The target is a bacterial DUF5615 domain-containing protein: MKILIDMNLSPDWVAVFGRYNITAVHWSTVGDTREKDSVIMEWARTNGYIVFTHDLDFGSLLAATGANTPSVIQVRTQDILPSSIENIVISALNQFESSLFSGALLTVDKAQSRVRILPIKRG

The starting design is a 66-residue minibinder: QRKVYTKRFKKDKKLYNIVTAVATEFARKHGVDVEIELIGDNFELNVFSYDEEELKLFERILKSAL

The predicted pose of the binder on its target:
Amino acid sequence: MKILIDMNLSPDWVAVFGRYNITAVHWSTVGDTREKDSVIMEWARTNGYIVFTHDLDFGSLLAATGANTPSVIQVRTQDILPSSIENIVISALNQFESSLFSGALLTVDKAQSRVRILPIKRG
Amino acid sequence: QRKVYTKRFKKDKKLYNIVTAVATEFARKHGVDVEIELIGDNFELNVFSYDEEELKLFERILKSAL
Repeated sequence: MKILIDMNLSPDWVAVFGRYNITAVHWSTVGDTREKDSVIMEWARTNGYIVFTHDLDFGSLLAATGANTPSVIQVRTQDILPSSIENIVISALNQFESSLFSGALLTVDKAQSRVRILPIKRG
Repeated sequence: QRKVYTKRFKKDKKLYNIVTAVATEFARKHGVDVEIELIGDNFELNVFSYDEEELKLFERILKSAL
């Protein structure tokens, strides 16, 4: 499992994921910090990364394109500091691991986590 | 109107893997929407379609895989 951390989440997540033997990189070490979401998403798809983000735009791109990959982990909690949400993020990854491998949009919330299997049907 | 097939399963890793494999393959071939939620000690599968016959087909395929 390889995770690409979007600009809207802390680079500290790299070390957090590393403690669970999960490879992660923060976009700030990969490309232009002002890069478009569509370019970041294509990079993730091509290189076999799951996108980890607080942004709704990656989910919207999945829905608009009907794509099967990359999988996206969308954090929807109010507090996004690793110290606050590490346990619920790691728990959700473990529970939905097979879906994330096959193509899914995982939404992580303090109340519950939800997966939408890709492709997302445009309404 | 969108119709829904809903089923709850006890949380079990092997069962989750079977259900999601069937649902993923079906969604890619038939264009249905699939959502799965963790609810307490269960997971809930929801499959959405405008075509009730697609949902009946899905139910038959899922049952044969379980």

The site on the target comprises a helical stretch from Gln95 to Ser102, a strand from Gln112 to Ile117, the tail that follows, and the loop residue Asn68. Residues numbered above 66 are always the target's here, and the rest are the binder's. The binder's first helix meets the target helix, while its second strand pairs with the target strand through backbone hydrogen bonds.

All structures and binding changes here are computed predictions, not measurements. Each round mutates the incumbent, the best design so far.

Round 1. Does Y16S+V32A+L38G improve predicted binding over the starting design? Binder Tyr16 rests on target Phe96 and hydrogen-bonds to Ser99, Leu38 touches Gln95 and Phe96, and Val32 has no stable contact.

Result: No, predicted binding declines sharply. Ser16 and Ala32 only graze the target, and Gly38 keeps just the backbone bond to Ser113. Stripping two large side chains from around Phe96 probably contributes.

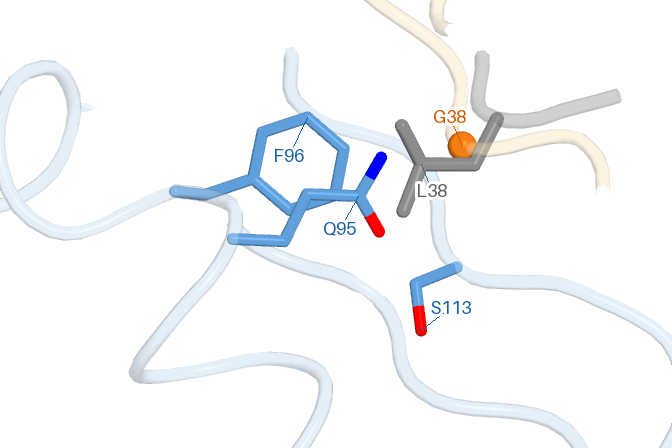
L38G is shown beside target Gln95, Phe96 and Ser113, with the old side chain gray, the new orange and the target's residues blue. Only one of the repeated predictions is pictured each time, with dashes for its possible hydrogen bonds; the text counts only contacts that most of the models share.

Round 2. What does E35D+I36M+L38F do to predicted affinity? Binder Glu35 forms a salt bridge with Arg116, Ile36 pairs with Val115's backbone, and Leu38 touches Gln95 and Phe96.

Result: It lowers predicted affinity. Asp35 bridges to Arg114 instead, Met36 meets Val115 and Ile117, and Phe38 meets Phe96, Ser113 and Val115. The added packing leaves the loss unexplained.

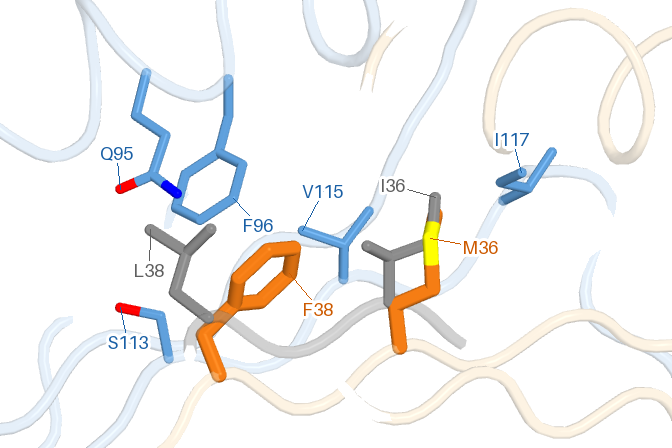
L38F and I36M are shown with target Phe96, Ser113, Val115 and Ile117.

Round 3. Is it true that R28Y would impair modelled recognition? Binder Arg28 lies against Asn68 and hydrogen-bonds to Ser102's backbone.

Result: True, recognition is predicted to suffer. Tyr28 finds no lasting partner, perhaps because a rigid ring cannot copy arginine's flexible reach.

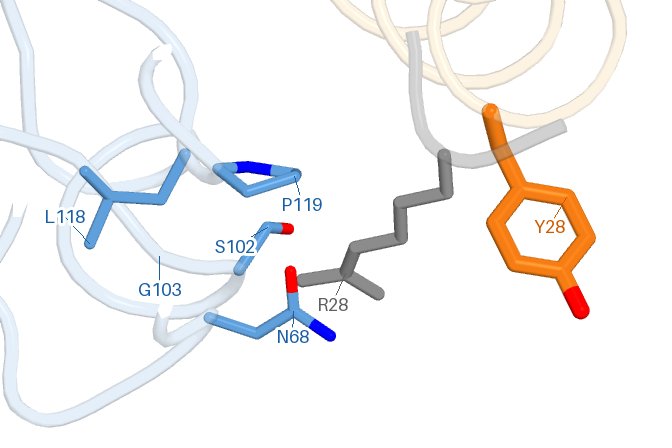
R28Y is shown with target Asn68, Ser102, Leu118 and Pro119.

Round 4. Is A27V+R28T+V34F better, worse or the same as the incumbent? Binder Ala27 has no stable contact, Arg28 reaches Asn68 and Ser102, and Val34 both packs against and backbone-pairs with Ile117.

Result: Far worse in predicted binding. The binder cannot be placed reliably, so its new contacts are unknown. Extra bulk near the paired strands is one possible cause.

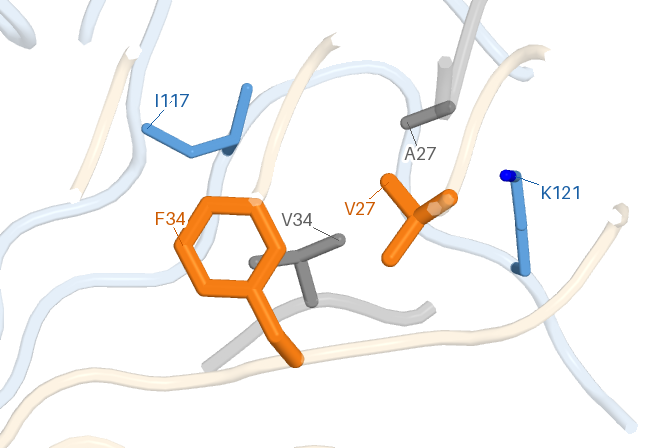
V34F and A27V are shown with target Ile117 and Lys121.

Round 5. With T24V+N42D, does predicted binding go down? Binder Thr24 touches Ile117, while Asn42 has no regular target partner.

Result: Yes, it is predicted to drop. Val24 still touches Ile117 and Asp42 remains unengaged. Elsewhere, Arg28 loses its Ser102 bond and Glu35 switches its salt bridge to Arg114, so the cost may be indirect.

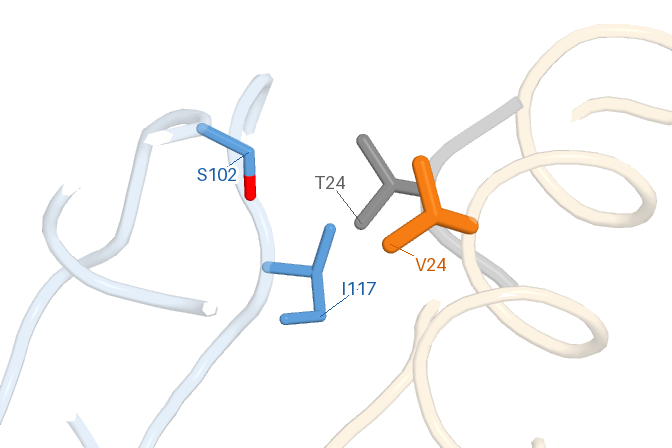
T24V is shown with target Ser102 and Ile117.

Round 6. Does T24V+D33N improve predicted binding over the incumbent? Binder Thr24 touches Ile117, and Asp33 lies against Lys121, bonding to its backbone.

Result: Yes, predicted binding improves, and both mutations are carried forward. Val24 and Asn33 preserve those contacts, the backbones of Ala27 and His30 gain bonds to Lys121, and Glu37 bridges to Arg114. Since T24V also appears in round 5, the difference lies in adding D33N or omitting N42D. A neutral amide may settle better against the target's tail.

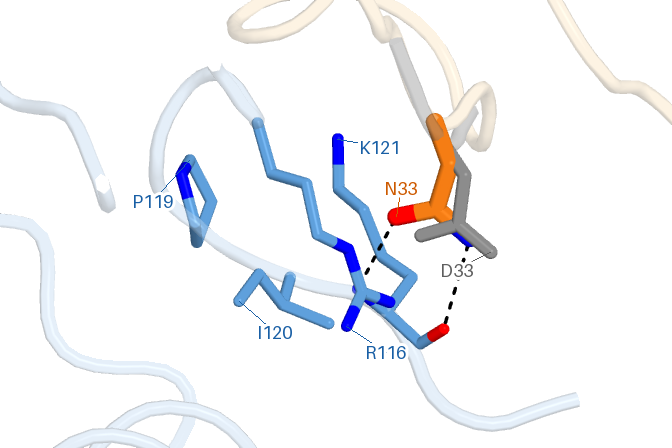
D33N is shown with target Arg116, Pro119, Ile120 and Lys121.

Round 7. What does K11I+E35Q+E37L do to predicted affinity? Binder Lys11 grazes Gln95, Glu35 bridges to Arg116, and Glu37 bridges to Arg114 and hydrogen-bonds to Gln112.

Result: It greatly lowers predicted affinity. Ile11 loses touch, while Gln35 and Leu37 still pack against the target strand but form no salt bridges. Leu38 also loses Phe96 and its backbone bond to Ser113, suggesting that the strand pairing frays.

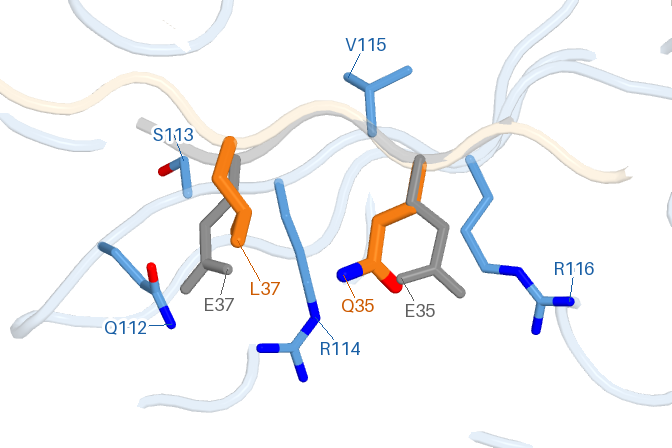
E37L and E35Q are shown with target Gln112, Arg114 and Arg116.

Round 8. Is it true that N17D+L38S+N42D would impair modelled recognition? Binder Asn17 bonds to Ser98, Leu38 touches Gln95 and Phe96 and pairs with Ser113, and Asn42 is unengaged.

Result: Not true; predicted recognition improves, and all three mutations join the incumbent. Asp17 keeps Ser98, Ser38 keeps Phe96 and Ser113, and Asp42 stays free. Thr20 now bonds to Ser99 and Lys11 settles against Gln95. The binder may sit more snugly on the target helix, though no single mutation can be credited.

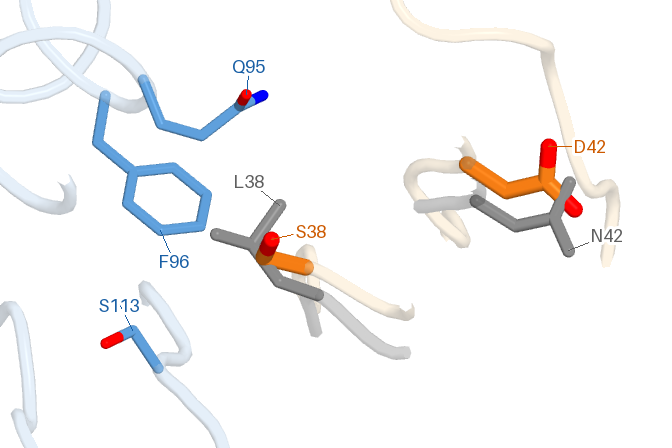
L38S and N42D are shown with target Gln95, Phe96 and Ser113.

Round 9. Is K3Y+D17E+N33D better, worse or the same as the incumbent? Binder Lys3 has no stable contact, Asp17 bonds to Ser98, and Asn33 bonds to Lys121's backbone.

Result: Much worse in predicted binding. Tyr3 stays free, and Asp33 keeps Lys121 while adding a salt bridge to Arg116. However, Glu17 only brushes Ser98, Thr20 loses Ser99, and Arg2 loses its bond to Gly123. These lost hydrogen bonds may outweigh the new charge pair.

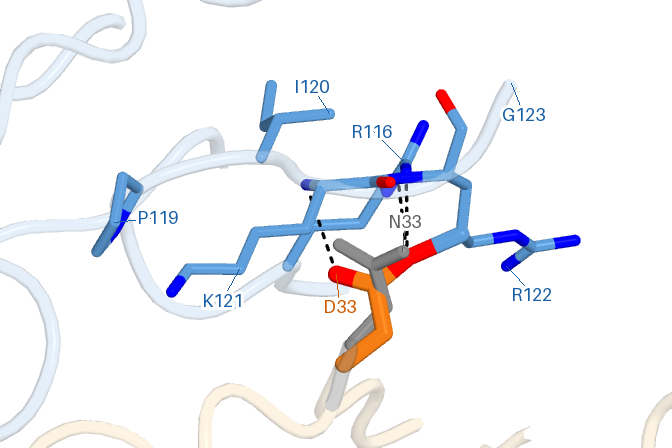
N33D is shown with target Arg116, Lys121 and Gly123.

Round 10. With R28Y+G31Y, does predicted binding go down? Binder Arg28 bonds to Ser102's backbone, and Gly31 skims Lys121.

Result: No, it holds about steady in the prediction, and the incumbent stays. Tyr28 again finds no partner and Thr20 loses its Ser99 bond, but Tyr31 lies against Lys121 and bonds to Arg122's backbone. That gain plausibly offsets the losses.

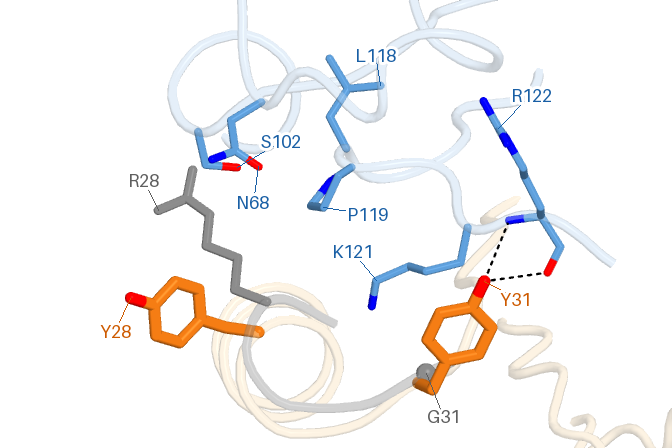
R28Y and G31Y are shown with target Ser102, Lys121 and Arg122.

Round 11. Does T20N improve predicted binding over the incumbent? Binder Thr20, in the first helix, touches and hydrogen-bonds to Ser99.

Result: Yes, predicted binding improves greatly, and T20N is carried forward. Asn20 nestles against Ser98 and Ser99, bonding to Ser98's backbone and to Ser99 and Ser102. Its amide reaches farther than threonine's hydroxyl and offers separate donor and acceptor groups, which probably suits this serine-rich surface.

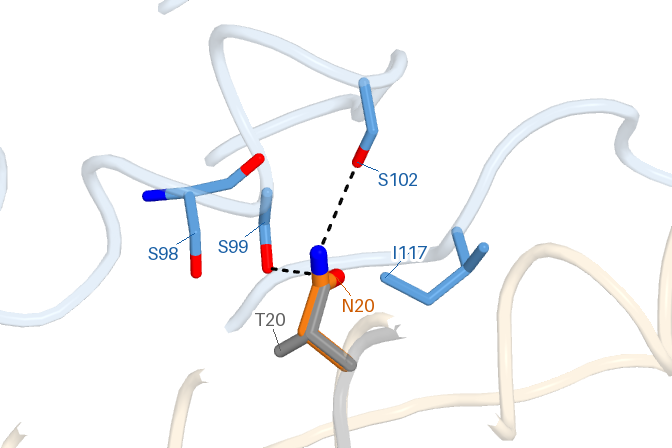
T20N is shown with target Ser98, Ser99 and Ser102.

Round 12. What does Y50H do to predicted affinity? Binder Tyr50, in a loop, leans on the target's terminal Gly123.

Result: It leaves predicted affinity about unchanged and is not kept. His50 scarcely reaches Gly123, suggesting that this peripheral contact contributes little.

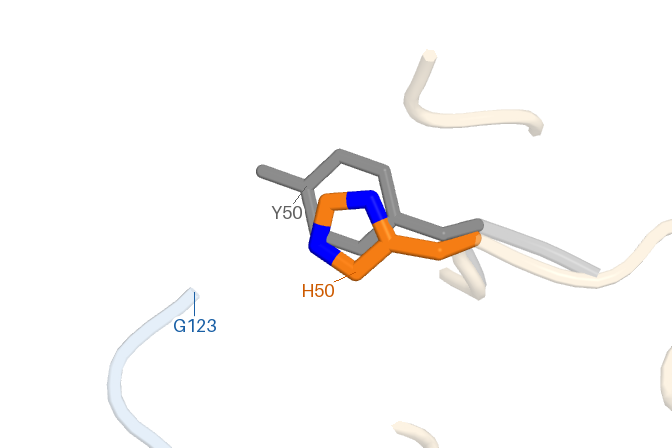
Y50H is shown with target Gly123.

Round 13. Is it true that E35I+E37A would impair modelled recognition? Both binder glutamates bridge to Arg114; Glu35 also touches Arg116, and Glu37 bonds to Gln112.

Result: Not true; predicted recognition stays about level, and the incumbent remains. Ile35 touches Arg114 and Ala37 touches Gln112. The salt bridges appear dispensable here, hinting that round 7 suffers from something beyond lost charge.

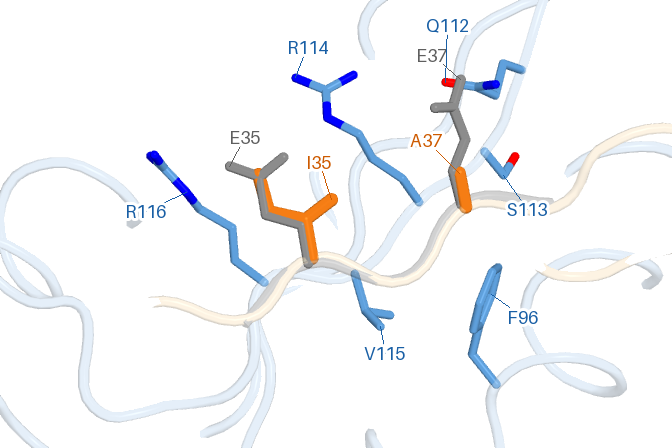
E37A and E35I are shown with target Gln112, Arg114 and Arg116.

Round 14. Is A27L+N33S+I36N better, worse or the same as the incumbent? Binder Ala27 and Asn33 hydrogen-bond with Lys121, and Ile36 packs against Phe96 and Val115.

Result: Far worse in predicted binding. Leu27 touches Ile117 instead, Ser33 only grazes Lys121, and Asn36 retains just the backbone pairing with Val115. Asn20 also loses its Ser102 bond. A polar group on the hydrophobic patch and a looser hold on the tail could both contribute.

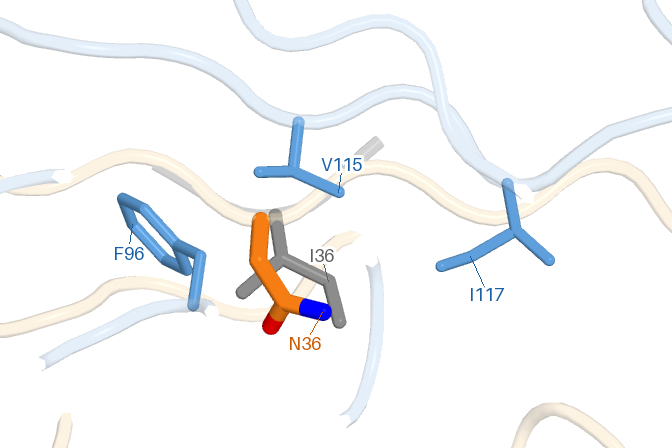
I36N is shown with target Phe96, Val115 and Ile117.

Round 15. With K11A+K13H+I36L, does predicted binding go down? Binder Lys11 touches Gln95, Lys13 forms a salt bridge with Glu97, and Ile36 covers Phe96 and Val115.

Result: Yes, it is predicted to drop steeply. Ala11 disengages, His13 trades the salt bridge for contact with Gln95, and Leu36 meets Val115 and Ile117 but leaves Phe96. Shape may matter at position 36, although losing the lysines could be equally responsible.

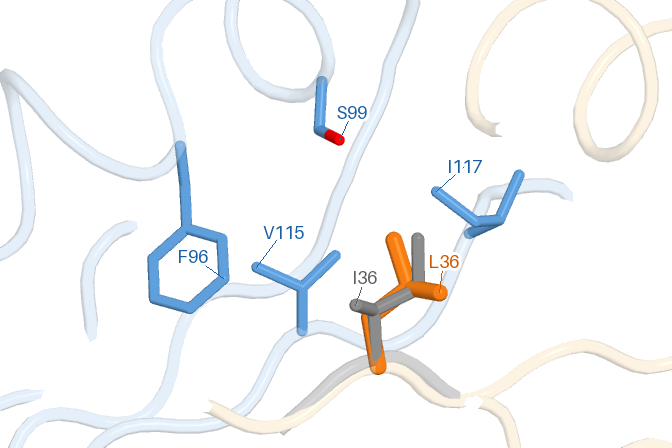
I36L is shown with target Phe96, Ser99, Val115 and Ile117.

Round 16. Does H30Q+E37R improve predicted binding over the incumbent? Binder His30 bonds through its backbone to Lys121, and Glu37 engages Gln112 and Arg114.

Result: No, predicted binding is on a par, and neither mutation is kept. Gln30 has no lasting contact, while Arg37 lies against Arg114 despite their like charges. This again suggests that position 37 need not be acidic.

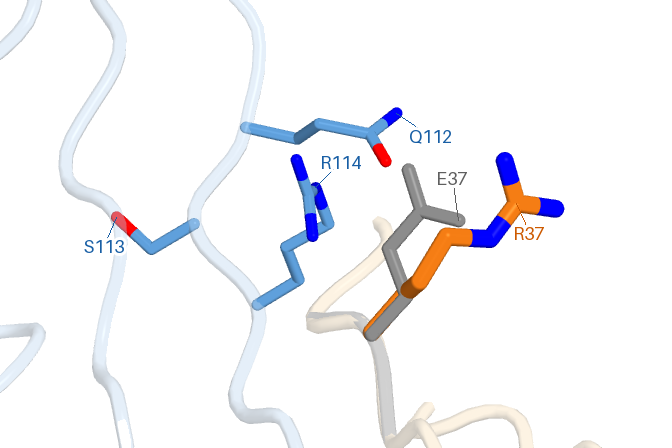
E37R is shown with target Gln112, Ser113 and Arg114.

Round 17. What does Y16R+A23L do to predicted affinity? Binder Tyr16 rests on Phe96 and Ser99, bonding to the latter, and Ala23 brushes Ile117.

Result: It lowers predicted affinity substantially. Arg16 turns to Gln95 and bonds to its backbone, while Leu23 still only brushes Ile117. Lys13 loses Glu97, and Val24 loses Ile117. Removing the aromatic ring is a likely cost, as in round 1, though neither round isolates it.

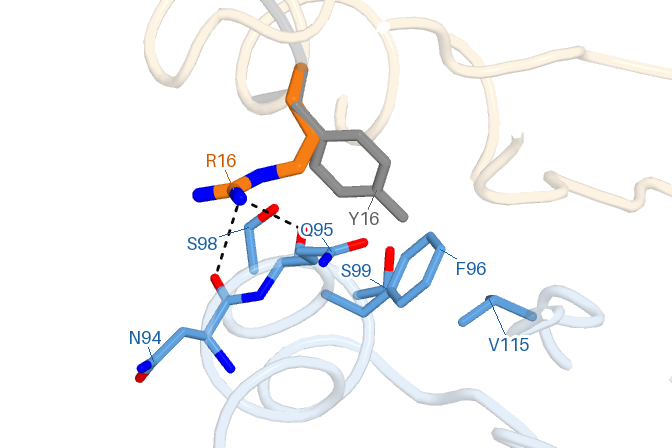
Y16R is shown with target Gln95, Phe96 and Ser99.

Round 18. Is it true that R2E would impair modelled recognition? Binder Arg2 hydrogen-bonds to Gly123's backbone.

Result: Not true; predicted recognition is about steady, and the incumbent stays. Glu2 and Tyr50 both let go of Gly123, while Arg28 gains contacts with Leu118 and Pro119. Either the terminus matters little or those gains compensate.

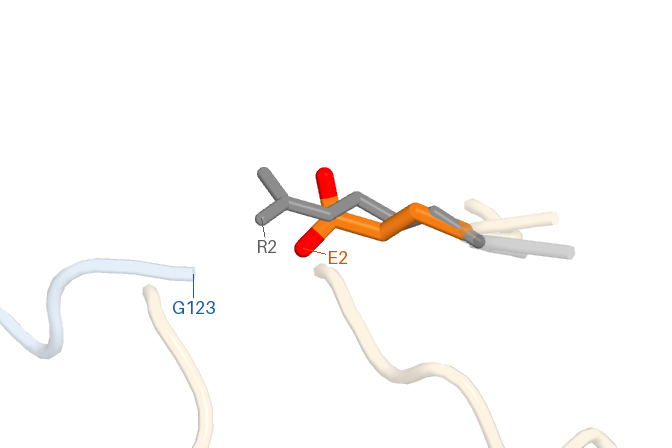
R2E is shown with target Gly123.

Round 19. Is N20T+Y50Q better, worse or the same as the incumbent? Binder Asn20 bonds to Ser98, Ser99 and Ser102, and Tyr50 leans on Gly123.

Result: Much worse in predicted binding. Thr20 merely touches Ser99, and Gln50 has no stable contact. Given rounds 11 and 12, losing asparagine's hydrogen bonds is the likelier cause.

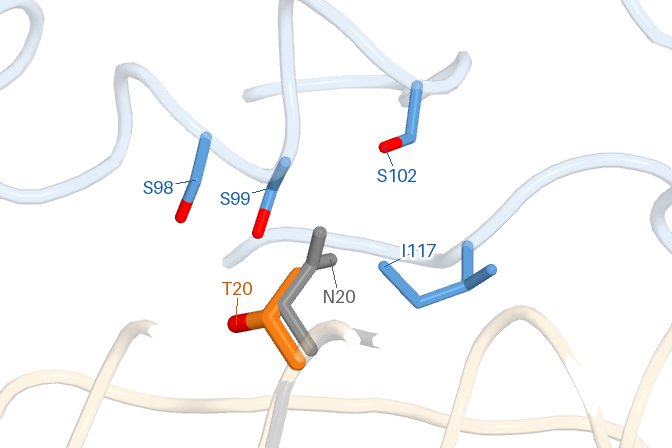
N20T is shown with target Ser98, Ser99 and Ser102.

The best design overall comes from round 11, carries N17D+T20N+T24V+D33N+L38S+N42D, and is predicted to bind far better than the start: QRKVYTKRFKKDKKLYDIVNAVAVEFARKHGVNVEIESIGDDFELNVFSYDEEELKLFERILKSAL

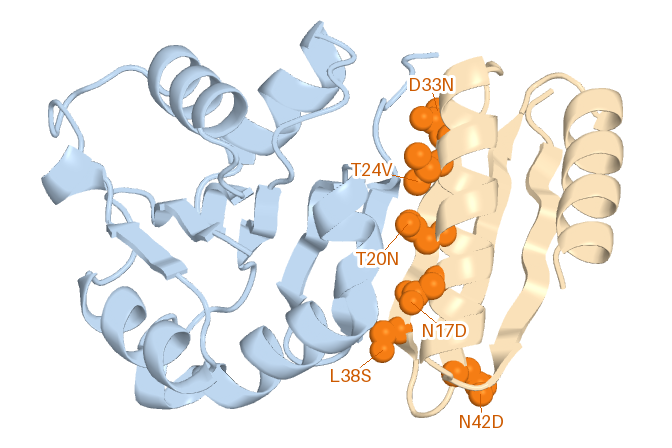
The whole final complex is shown with the target pale blue, the binder pale orange and the side chains that differ from the start as orange spheres.

Against this target, the predictions favor a binder that pairs its backbone with Ile117, Val115 and Ser113 through positions 34, 36 and 38, while laying a helix along the target's serines. The clearest preference is asparagine at binder position 20, bonding to Ser98, Ser99 and Ser102. Arginine at 28, reaching Ser102's backbone, is also favored over tyrosine.

Evidence from combined mutations is less certain, but it favors aromatic Tyr16 and branched, hydrophobic Val34 and Ile36 over the patch formed by target Phe96, Val115 and Ile117, with Val24 alongside. Around these, the best design places short Asp17 at Ser98, neutral Asn33 at Lys121, small Ser38 at Phe96, and Lys11 and Lys13 at Gln95 and Glu97.

The predictions tolerate some change at binder positions 2, 30, 35, 37 and 50, and an extra salt bridge is no guarantee of a gain. They disfavor designs that give up the hydrogen bonds at 20, remove the ring at 16, put a bulky side chain at 34, draw position 36 away from Phe96, or loosen the strand pairing.